A glutamate sits in a loop beside a patch of aromatic and aliphatic side chains on our target, a molybdopterin synthase sulfur carrier subunit from unclassified Spirochaetota. The binder is an antibody Fv. All structures and binding outcomes here are computed estimates, and none has been measured.

Target: MKITIKTFASLRDAAGFDEKEIIVPEGITIDEVVRRLSVSFEGLAARKGSLLYAVNEEYARPDTVLAEGDILAMFPPVSGG

Starting design: VH: EVQLVESGGGLVQPGGSLRLSCAASGYSILSNPIHWVRQAPGKGLEWVARVNPKRGTTSYNQKFKGRFTLSVDNSKNTAYLQMNSLRAEDTAVYYCARFMLFWWGQGTLVTVSS VL: DIQMTQSPSSLSASVGDRVTITCRSSQSNQNSNGGHYVHWYQQKPGKAPKLLIYTTTMLMSGVPSRFSGSGSGTDFTLTISSLQPEDFATYFCSQGYSTTWTFGQGTKVEIK

Predicted structure:
Amino acid sequence: MKITIKTFASLRDAAGFDEKEIIVPEGITIDEVVRRLSVSFEGLAARKGSLLYAVNEEYARPDTVLAEGDILAMFPPVSGG
Amino acid sequence: EVQLVESGGGLVQPGGSLRLSCAASGYSILSNPIHWVRQAPGKGLEWVARVNPKRGTTSYNQKFKGRFTLSVDNSKNTAYLQMNSLRAEDTAVYYCARFMLFWWGQGTLVTVSS
Amino acid sequence: DIQMTQSPSSLSASVGDRVTITCRSSQSNQNSNGGHYVHWYQQKPGKAPKLLIYTTTMLMSGVPSRFSGSGSGTDFTLTISSLQPEDFATYFCSQGYSTTWTFGQGTKVEIK
């Protein structure tokens, strides 16, 4: 199935992309997508433990199951502001 | 570079219809949900509707209950808001916005007046 | 539906003042994703709203660092640490819940 990945803020620089369409197995979770991306994009691997996620503009937990056409947004962790 | 441009606003009589356009440039409309938000003169912001253009799924503010319909034409990189059975209280500037309301167009004014 | 209650409705302050605007959501994170997309917008007369803060605390690119956001659960805050003349505007919060979005009623900030 096809999904779109979007990265924001400092995560764009760390990942080396701002938007990417990828093909993944049906029933995949956010965790598994991030794990797979971390293999190819080492800047993402360094940050994966504290990312915030949104699926189709709804905040999502890492165990959320993705569907065809979903837009997965990834944000860096909240800074101590 | 990336822009959203609204058009199709104007003066219309109560009971009439208008179709607003939100033309996207600098990116594919497929990559972001599109929202419509309106603002009556001197009032706050009111969310109208959203579409996920890849899935074709829509959600609407229930206040408008079937009077407004949001659609997308991917070949024109454009979203539309069809407004029917217009009332004076629908007078507002209508904005389109993309992705979690992050980026906004300039707005188009709709005036509903007899 | 979620209601966002913004406070105050308006305020007057001097250049250099610390300004705090609050939003309260009628519901906390009821589902796994609800309520944590609190965004803050600045709107100047005759202009579209401009995003300042997204996901409660994240500063949008190009927004001055005097703007900051905080909050959790149902209570959210926008702070301007040292008000500048260009900060005269109306400020809105927004929140996504399930498949819908709502805005606070706005806070008009006037410079004395």

That glutamate is Glu57. Binder residues are marked VH or VL and numbered sequentially along each chain, and unmarked residues are the target's. Each trial edits the best design so far, called the template.

Is VL asparagine 33 to arginine harmful or helpful? This CDR-L1 asparagine only grazes Tyr59 and Ala60.

Result: neither, by prediction, so the template stays. The arginine hydrogen-bonds to the Leu51 backbone and rests against Leu52, but these new contacts bring no evident advantage.

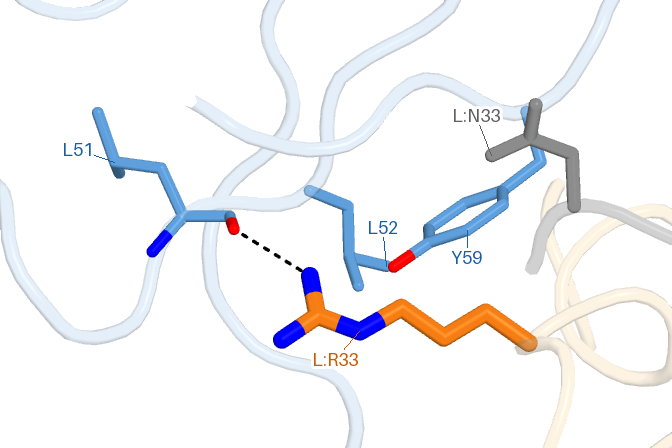
VL asparagine 33 to arginine near Leu51, Leu52 and Tyr59, with the old binder overlaid on the new pose (old side chain gray, new orange, target residues blue). Throughout, dashed lines are the polar contacts of just the one model drawn; the description keeps to bonds found in a majority of the models.

Do VH phenylalanine 99 to leucine and VL tyrosine 54 to phenylalanine gain binding? The CDR-H3 phenylalanine lies against Lys6, Phe8 and Ala73, and the framework tyrosine against Phe75.

Result: no, predicted binding falls, and the pose becomes uncertain. Losing either the VH ring or the VL hydroxyl could be responsible.

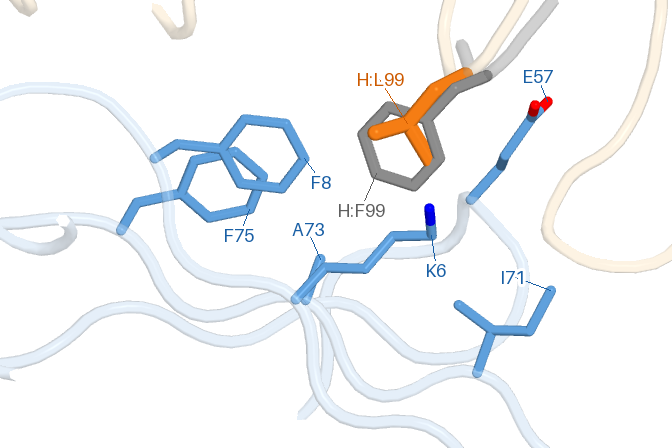
VH phenylalanine 99 to leucine among Lys6, Phe8, Glu57, Ile71, Ala73 and Phe75.

Are VH phenylalanine 99 to tyrosine and VL tyrosine 37 to serine favourable? VH Phe99 has the same neighbours, while VL Tyr37, in CDR-L1, touches Ala54, Glu57, Glu58 and Tyr59 and hydrogen-bonds to the Tyr59 backbone.

Result: no, they are predicted to be unfavourable. No reliable pose emerges. Serine probably leaves a gap, and the added VH hydroxyl may fit poorly in largely nonpolar surroundings.

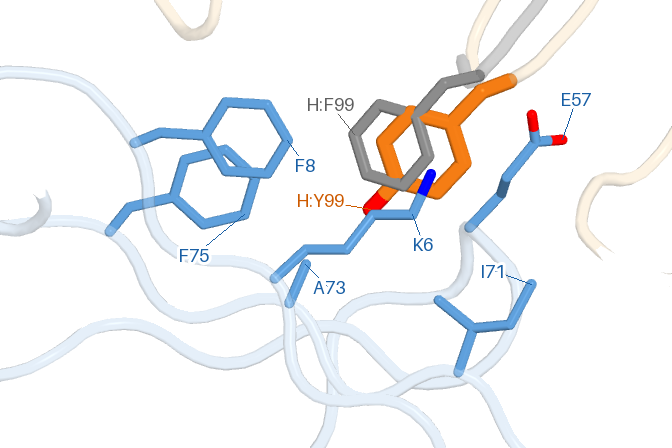
VH phenylalanine 99 to tyrosine among Lys6, Phe8, Glu57, Ile71, Ala73 and Phe75.

Do VH lysine 54 to aspartate and VH arginine 55 to alanine harm or help? Both CDR-H2 residues touch Gly69. The lysine hydrogen-bonds to Thr4 and forms a salt bridge with Glu21, and the arginine forms one with Asp70.

Result: they harm predicted binding, leaving the pose unresolved. Removing positive charge and adding negative charge probably suits this acidic edge badly.

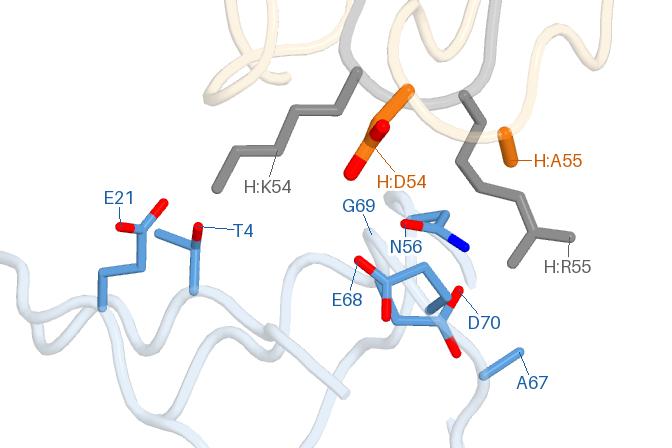
VH lysine 54 to aspartate and arginine 55 to alanine near Thr4, Glu21, Gly69 and Asp70.

Is there binding to gain from VH arginine 55 to lysine, VL glycine 34 to alanine and VL threonine 57 to isoleucine? The arginine meets Gly69 and Asp70, the CDR-L1 glycine has no lasting contact, and the CDR-L2 threonine touches Val78.

Result: yes, predicted binding improves, and this becomes the template. The lysine keeps the arginine's contacts and adds a hydrogen bond to the Glu68 backbone. The alanine reaches Tyr59, and the isoleucine gives Val78 a more hydrophobic partner. Elsewhere, VH Ser31 and VH Asn32 gain hydrogen bonds to Lys6. Any of the edits may contribute.

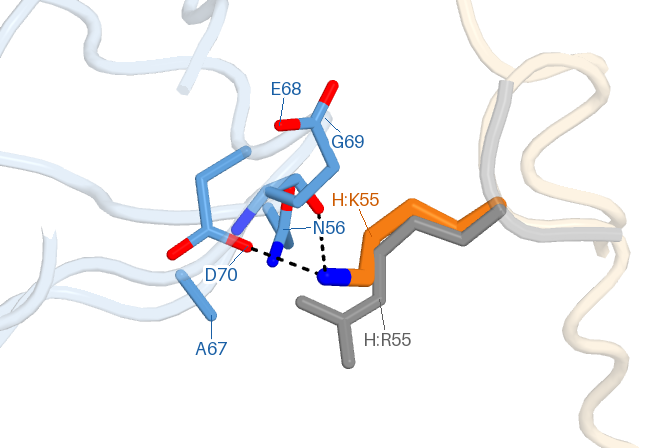
VH arginine 55 to lysine beside Glu68, Gly69 and Asp70.

Would VH arginine 50 to lysine be favourable? This CDR-H2 arginine forms a salt bridge with Glu57 and hydrogen-bonds to the Asn56 backbone.

Result: the prediction is neutral, and the template stands. Lysine keeps the salt bridge without the backbone bond, suggesting that charge matters more here than arginine's shape.

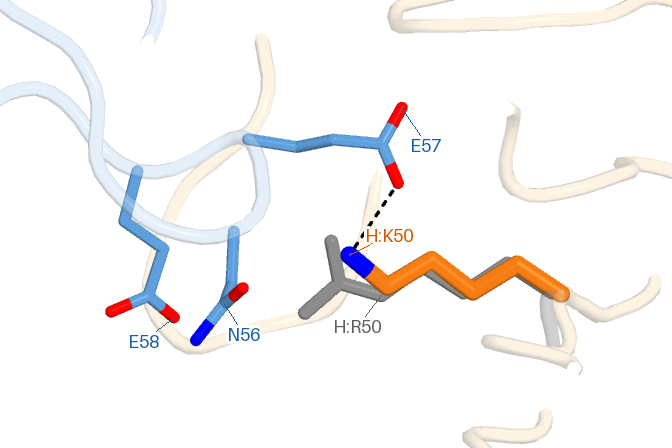
VH arginine 50 to lysine beside Asn56, Glu57 and Glu58.

Is VL alanine 34 to methionine harmful or helpful? The alanine sits against Tyr59.

Result: harmful, the model suggests. Methionine finds no stable partner, and the recently gained VH hydrogen bonds to Lys6 and Glu68 disappear. The longer side chain may shift how the whole Fv sits.

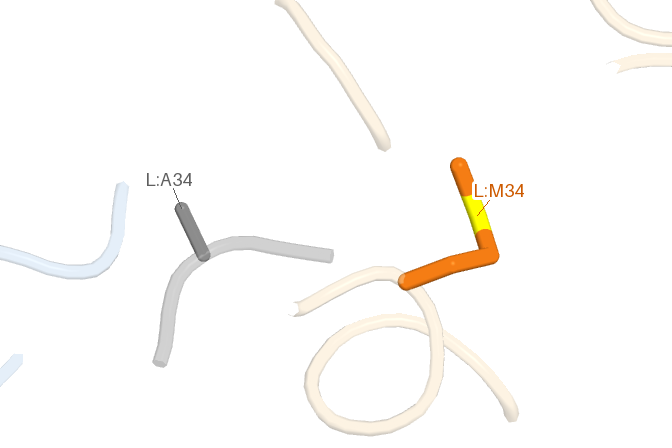
VL alanine 34 to methionine, with the old binder overlaid on the new pose and no target residue near enough to draw.

Do VH phenylalanine 102 to leucine, VL alanine 34 to proline and VL tyrosine 54 to arginine gain binding? The original residues touch Phe8, Tyr59 and Phe75, respectively, with VH Phe102 reaching from CDR-H3.

Result: no, predicted binding drops sharply. The pose is unreliable, so explanations are tentative: the aromatic patch loses partner rings and faces a new charge, while proline may distort CDR-L1.

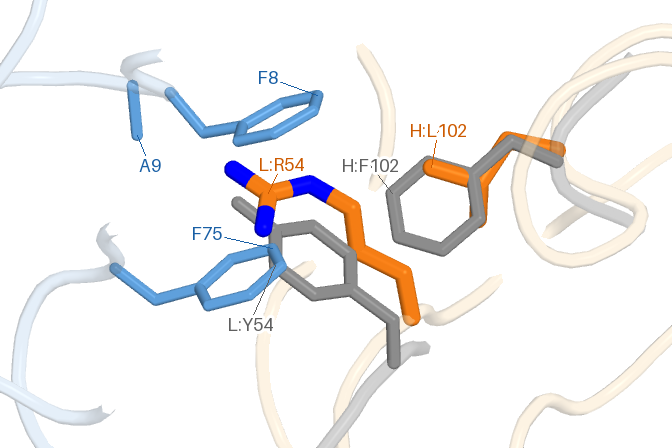
VL tyrosine 54 to arginine and VH phenylalanine 102 to leucine near Phe8, Ala9 and Phe75.

Are VH histidine 35 to asparagine and VH methionine 100 to leucine favourable? The CDR-H1 histidine hydrogen-bonds to Glu57. The CDR-H3 methionine does so through its backbone and also touches Glu57, Tyr59 and Phe75.

Result: no, they are strongly unfavourable in the model, which settles on no clear pose. Asparagine may fall short of Glu57, and branched leucine may not fit where flexible methionine does.

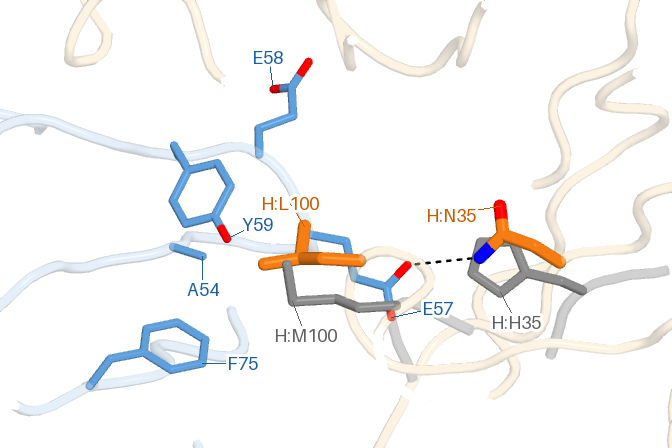
VH methionine 100 to leucine and histidine 35 to asparagine near Ala54, Glu57, Tyr59 and Phe75.

Does VL tyrosine 37 to phenylalanine harm or help? In this template, the tyrosine contacts Leu52, Tyr59 and Val78.

Result: it helps predicted binding and is carried forward. The ring now nestles among Leu52, Ala54, Tyr59 and Phe75. VL His36 picks up Val78 and VL Tyr54 reaches Phe8, although VH Met100 loses Tyr59. Shedding the hydroxyl probably lets the ring settle into this hydrophobic patch.

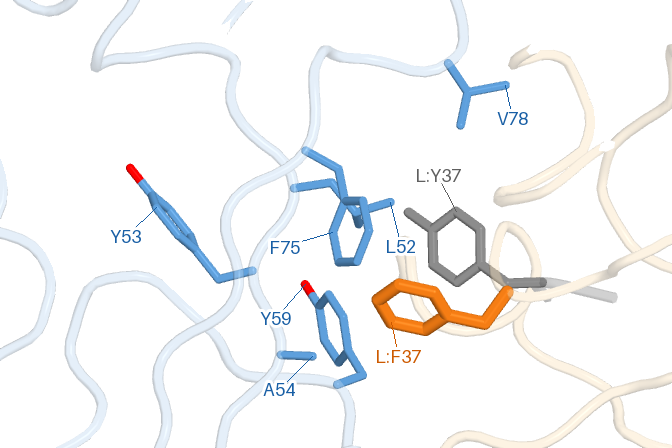
VL tyrosine 37 to phenylalanine among Leu52, Ala54, Tyr59, Phe75 and Val78.

Do VH serine 31 to proline and VL alanine 34 to leucine make a gain-of-binding variant? The CDR-H1 serine hydrogen-bonds to Glu19 and, through its backbone, to Lys6. The alanine touches Tyr59.

Result: no, a large loss is predicted, with no dependable pose. Proline lacks serine's hydroxyl and restricts the backbone, while leucine may be too bulky, as methionine seemed to be.

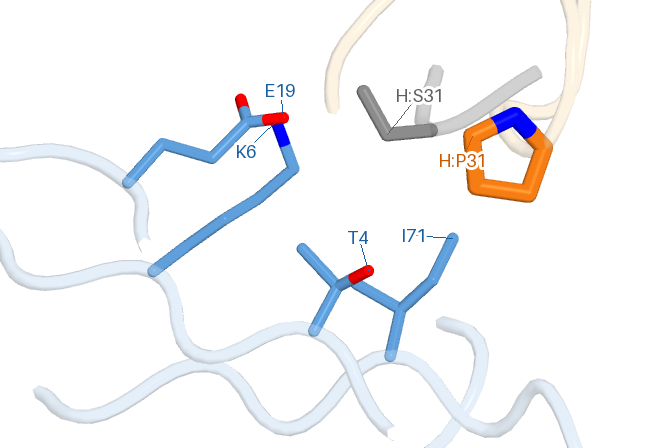
VH serine 31 to proline near Thr4, Lys6, Glu19 and Ile71, with the variant overlaid on the earlier design's pose.

Would VH proline 33 to leucine and VL histidine 36 to asparagine be favourable? The CDR-H1 proline rests on Glu57 and Ile71, and the CDR-L1 histidine on Val78.

Result: yes, they are predicted to be favourable, giving a new template. Leucine touches Asn56 and Glu57 and makes a backbone hydrogen bond to Glu57, while asparagine keeps Val78. VH Phe99 gains Phe75 and VH Met100 gains Ala54. Meanwhile, VH Ser31 loses Glu19, VH Asn32 loses Lys6, and VH Arg50 gives up its Glu57 salt bridge. Replacing proline frees a backbone NH, a plausible benefit, though neither edit is tested alone.

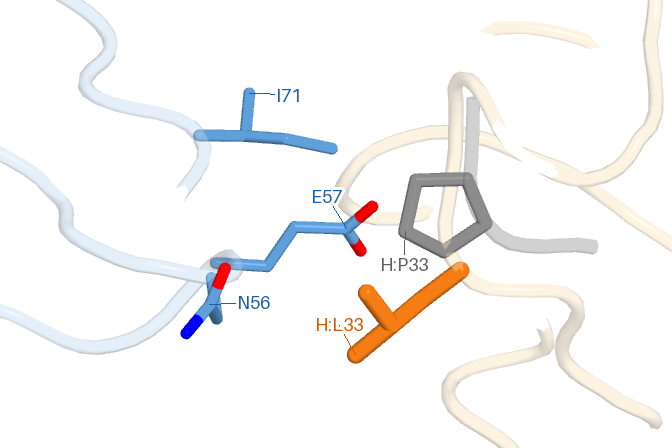
VH proline 33 to leucine beside Asn56, Glu57 and Ile71.

Are VL asparagine 33 to phenylalanine, VL alanine 34 to phenylalanine and VL phenylalanine 37 to leucine harmful or helpful? All touch Tyr59. The asparagine also meets Leu52, and the phenylalanine meets Leu52, Ala54 and Phe75.

Result: very harmful, by prediction. VL Phe33 points toward Arg61 and Pro62, and VL Phe34 lies on Leu52, Tyr59 and Ala60, but VL Leu37 misses Ala54 and Phe75. Extra bulk at the rim apparently cannot make up for a less well-filled centre.

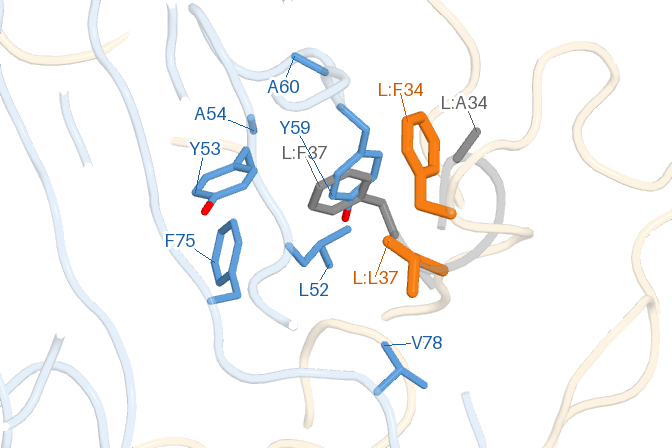
VL phenylalanine 37 to leucine and alanine 34 to phenylalanine near Leu52, Ala54, Tyr59, Ala60 and Phe75.

Is binding gained with VH arginine 50 to serine, VH methionine 100 to tyrosine and VL tyrosine 54 to leucine? The arginine now pairs with Glu58. The methionine touches Ala54, Glu57 and Phe75, and the tyrosine touches Phe8 and Phe75.

Result: no, predicted binding is much weaker. Serine loses the salt bridge, VH Tyr100 adds Phe8 and Ala73, and leucine keeps the old ring's partners. CDR-H2 gains hydrogen bonds to Thr4, Asn56 and Gly69 but loses the one to Glu68, while VH Leu33 and VH Phe99 lose their Glu57 interactions. The missing charge and looser hold on Glu57 may outweigh the additions.

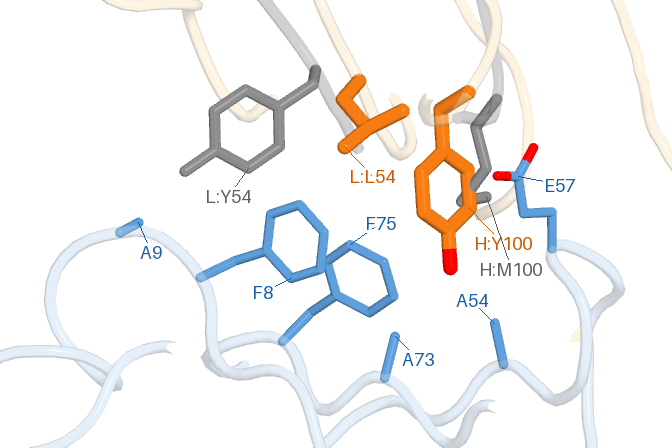
VH methionine 100 to tyrosine and VL tyrosine 54 to leucine near Phe8, Ala54, Glu57, Ala73 and Phe75.

Are VH phenylalanine 102 to methionine, VL phenylalanine 37 to tyrosine and VL tyrosine 54 to glutamate favourable? VH Phe102 touches Phe8, VL Phe37 sits among Leu52, Ala54, Tyr59 and Phe75, and VL Tyr54 spans Phe8 and Phe75.

Result: no, the prediction is strongly unfavourable, and no trustworthy pose remains. Restoring the hydroxyl reverses an earlier gain, and Phe8 loses its aromatic partners at the other edited positions, with a charge probably ill-suited to that surface.

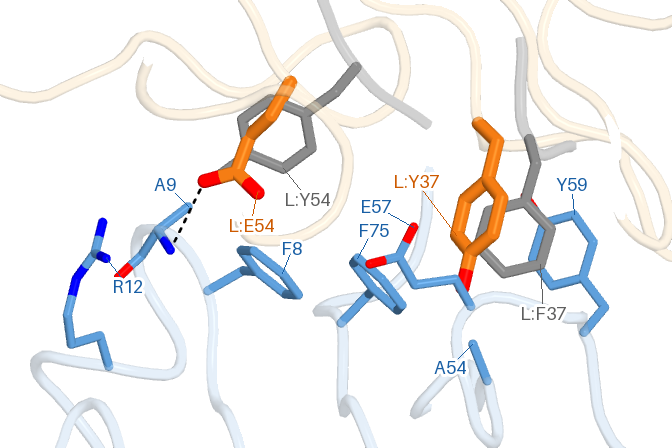
VL phenylalanine 37 to tyrosine and tyrosine 54 to glutamate near Phe8, Ala54, Tyr59 and Phe75.

The best design is therefore the last template, carrying VH Leu33 and Lys55 with VL Ala34, Asn36, Phe37 and Ile57. It is predicted to bind far better than the start, with a confidently modelled interface.

Final design: VH: EVQLVESGGGLVQPGGSLRLSCAASGYSILSNLIHWVRQAPGKGLEWVARVNPKKGTTSYNQKFKGRFTLSVDNSKNTAYLQMNSLRAEDTAVYYCARFMLFWWGQGTLVTVSS VL: DIQMTQSPSSLSASVGDRVTITCRSSQSNQNSNAGNFVHWYQQKPGKAPKLLIYTTIMLMSGVPSRFSGSGSGTDFTLTISSLQPEDFATYFCSQGYSTTWTFGQGTKVEIK

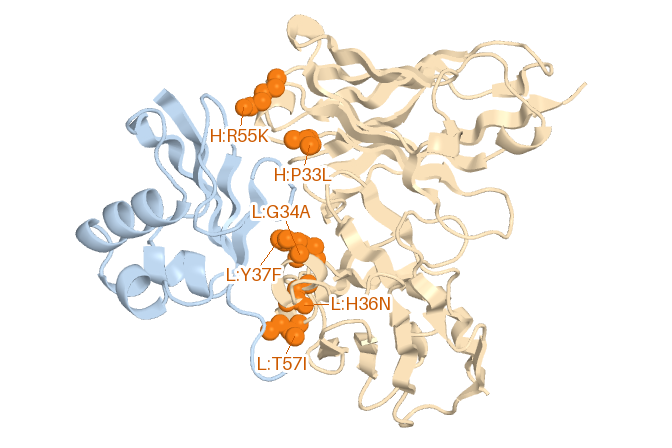
The final complex, with the target pale blue, the binder pale orange and side chains that differ from the start as orange spheres.

So what does this target want? The predictions favour hydrogen bonds to Glu57, supplied by VH His35 and the backbones of VH Leu33 and VH Met100. They also favour positive side chains at VH positions 50, 54 and 55, near an acidic stretch of surface that includes Glu58 and Asp70.

The hydrophobic face is best covered, in these models, by VH Phe99, VH Phe102 and VL Tyr54 around Phe8 and Phe75, with VL Phe37 among Leu52, Ala54, Tyr59 and Phe75. A small alanine at VL position 34 suits Tyr59, and VL Ile57 lies against Val78.

The predictions discourage bulk at VL position 34, a hydroxyl on the VL position 37 ring, proline at VH position 31, stripping positive charge from CDR-H2, and trading the aromatic rings for smaller or charged side chains. Only the first two have support from single edits, so the others remain tentative.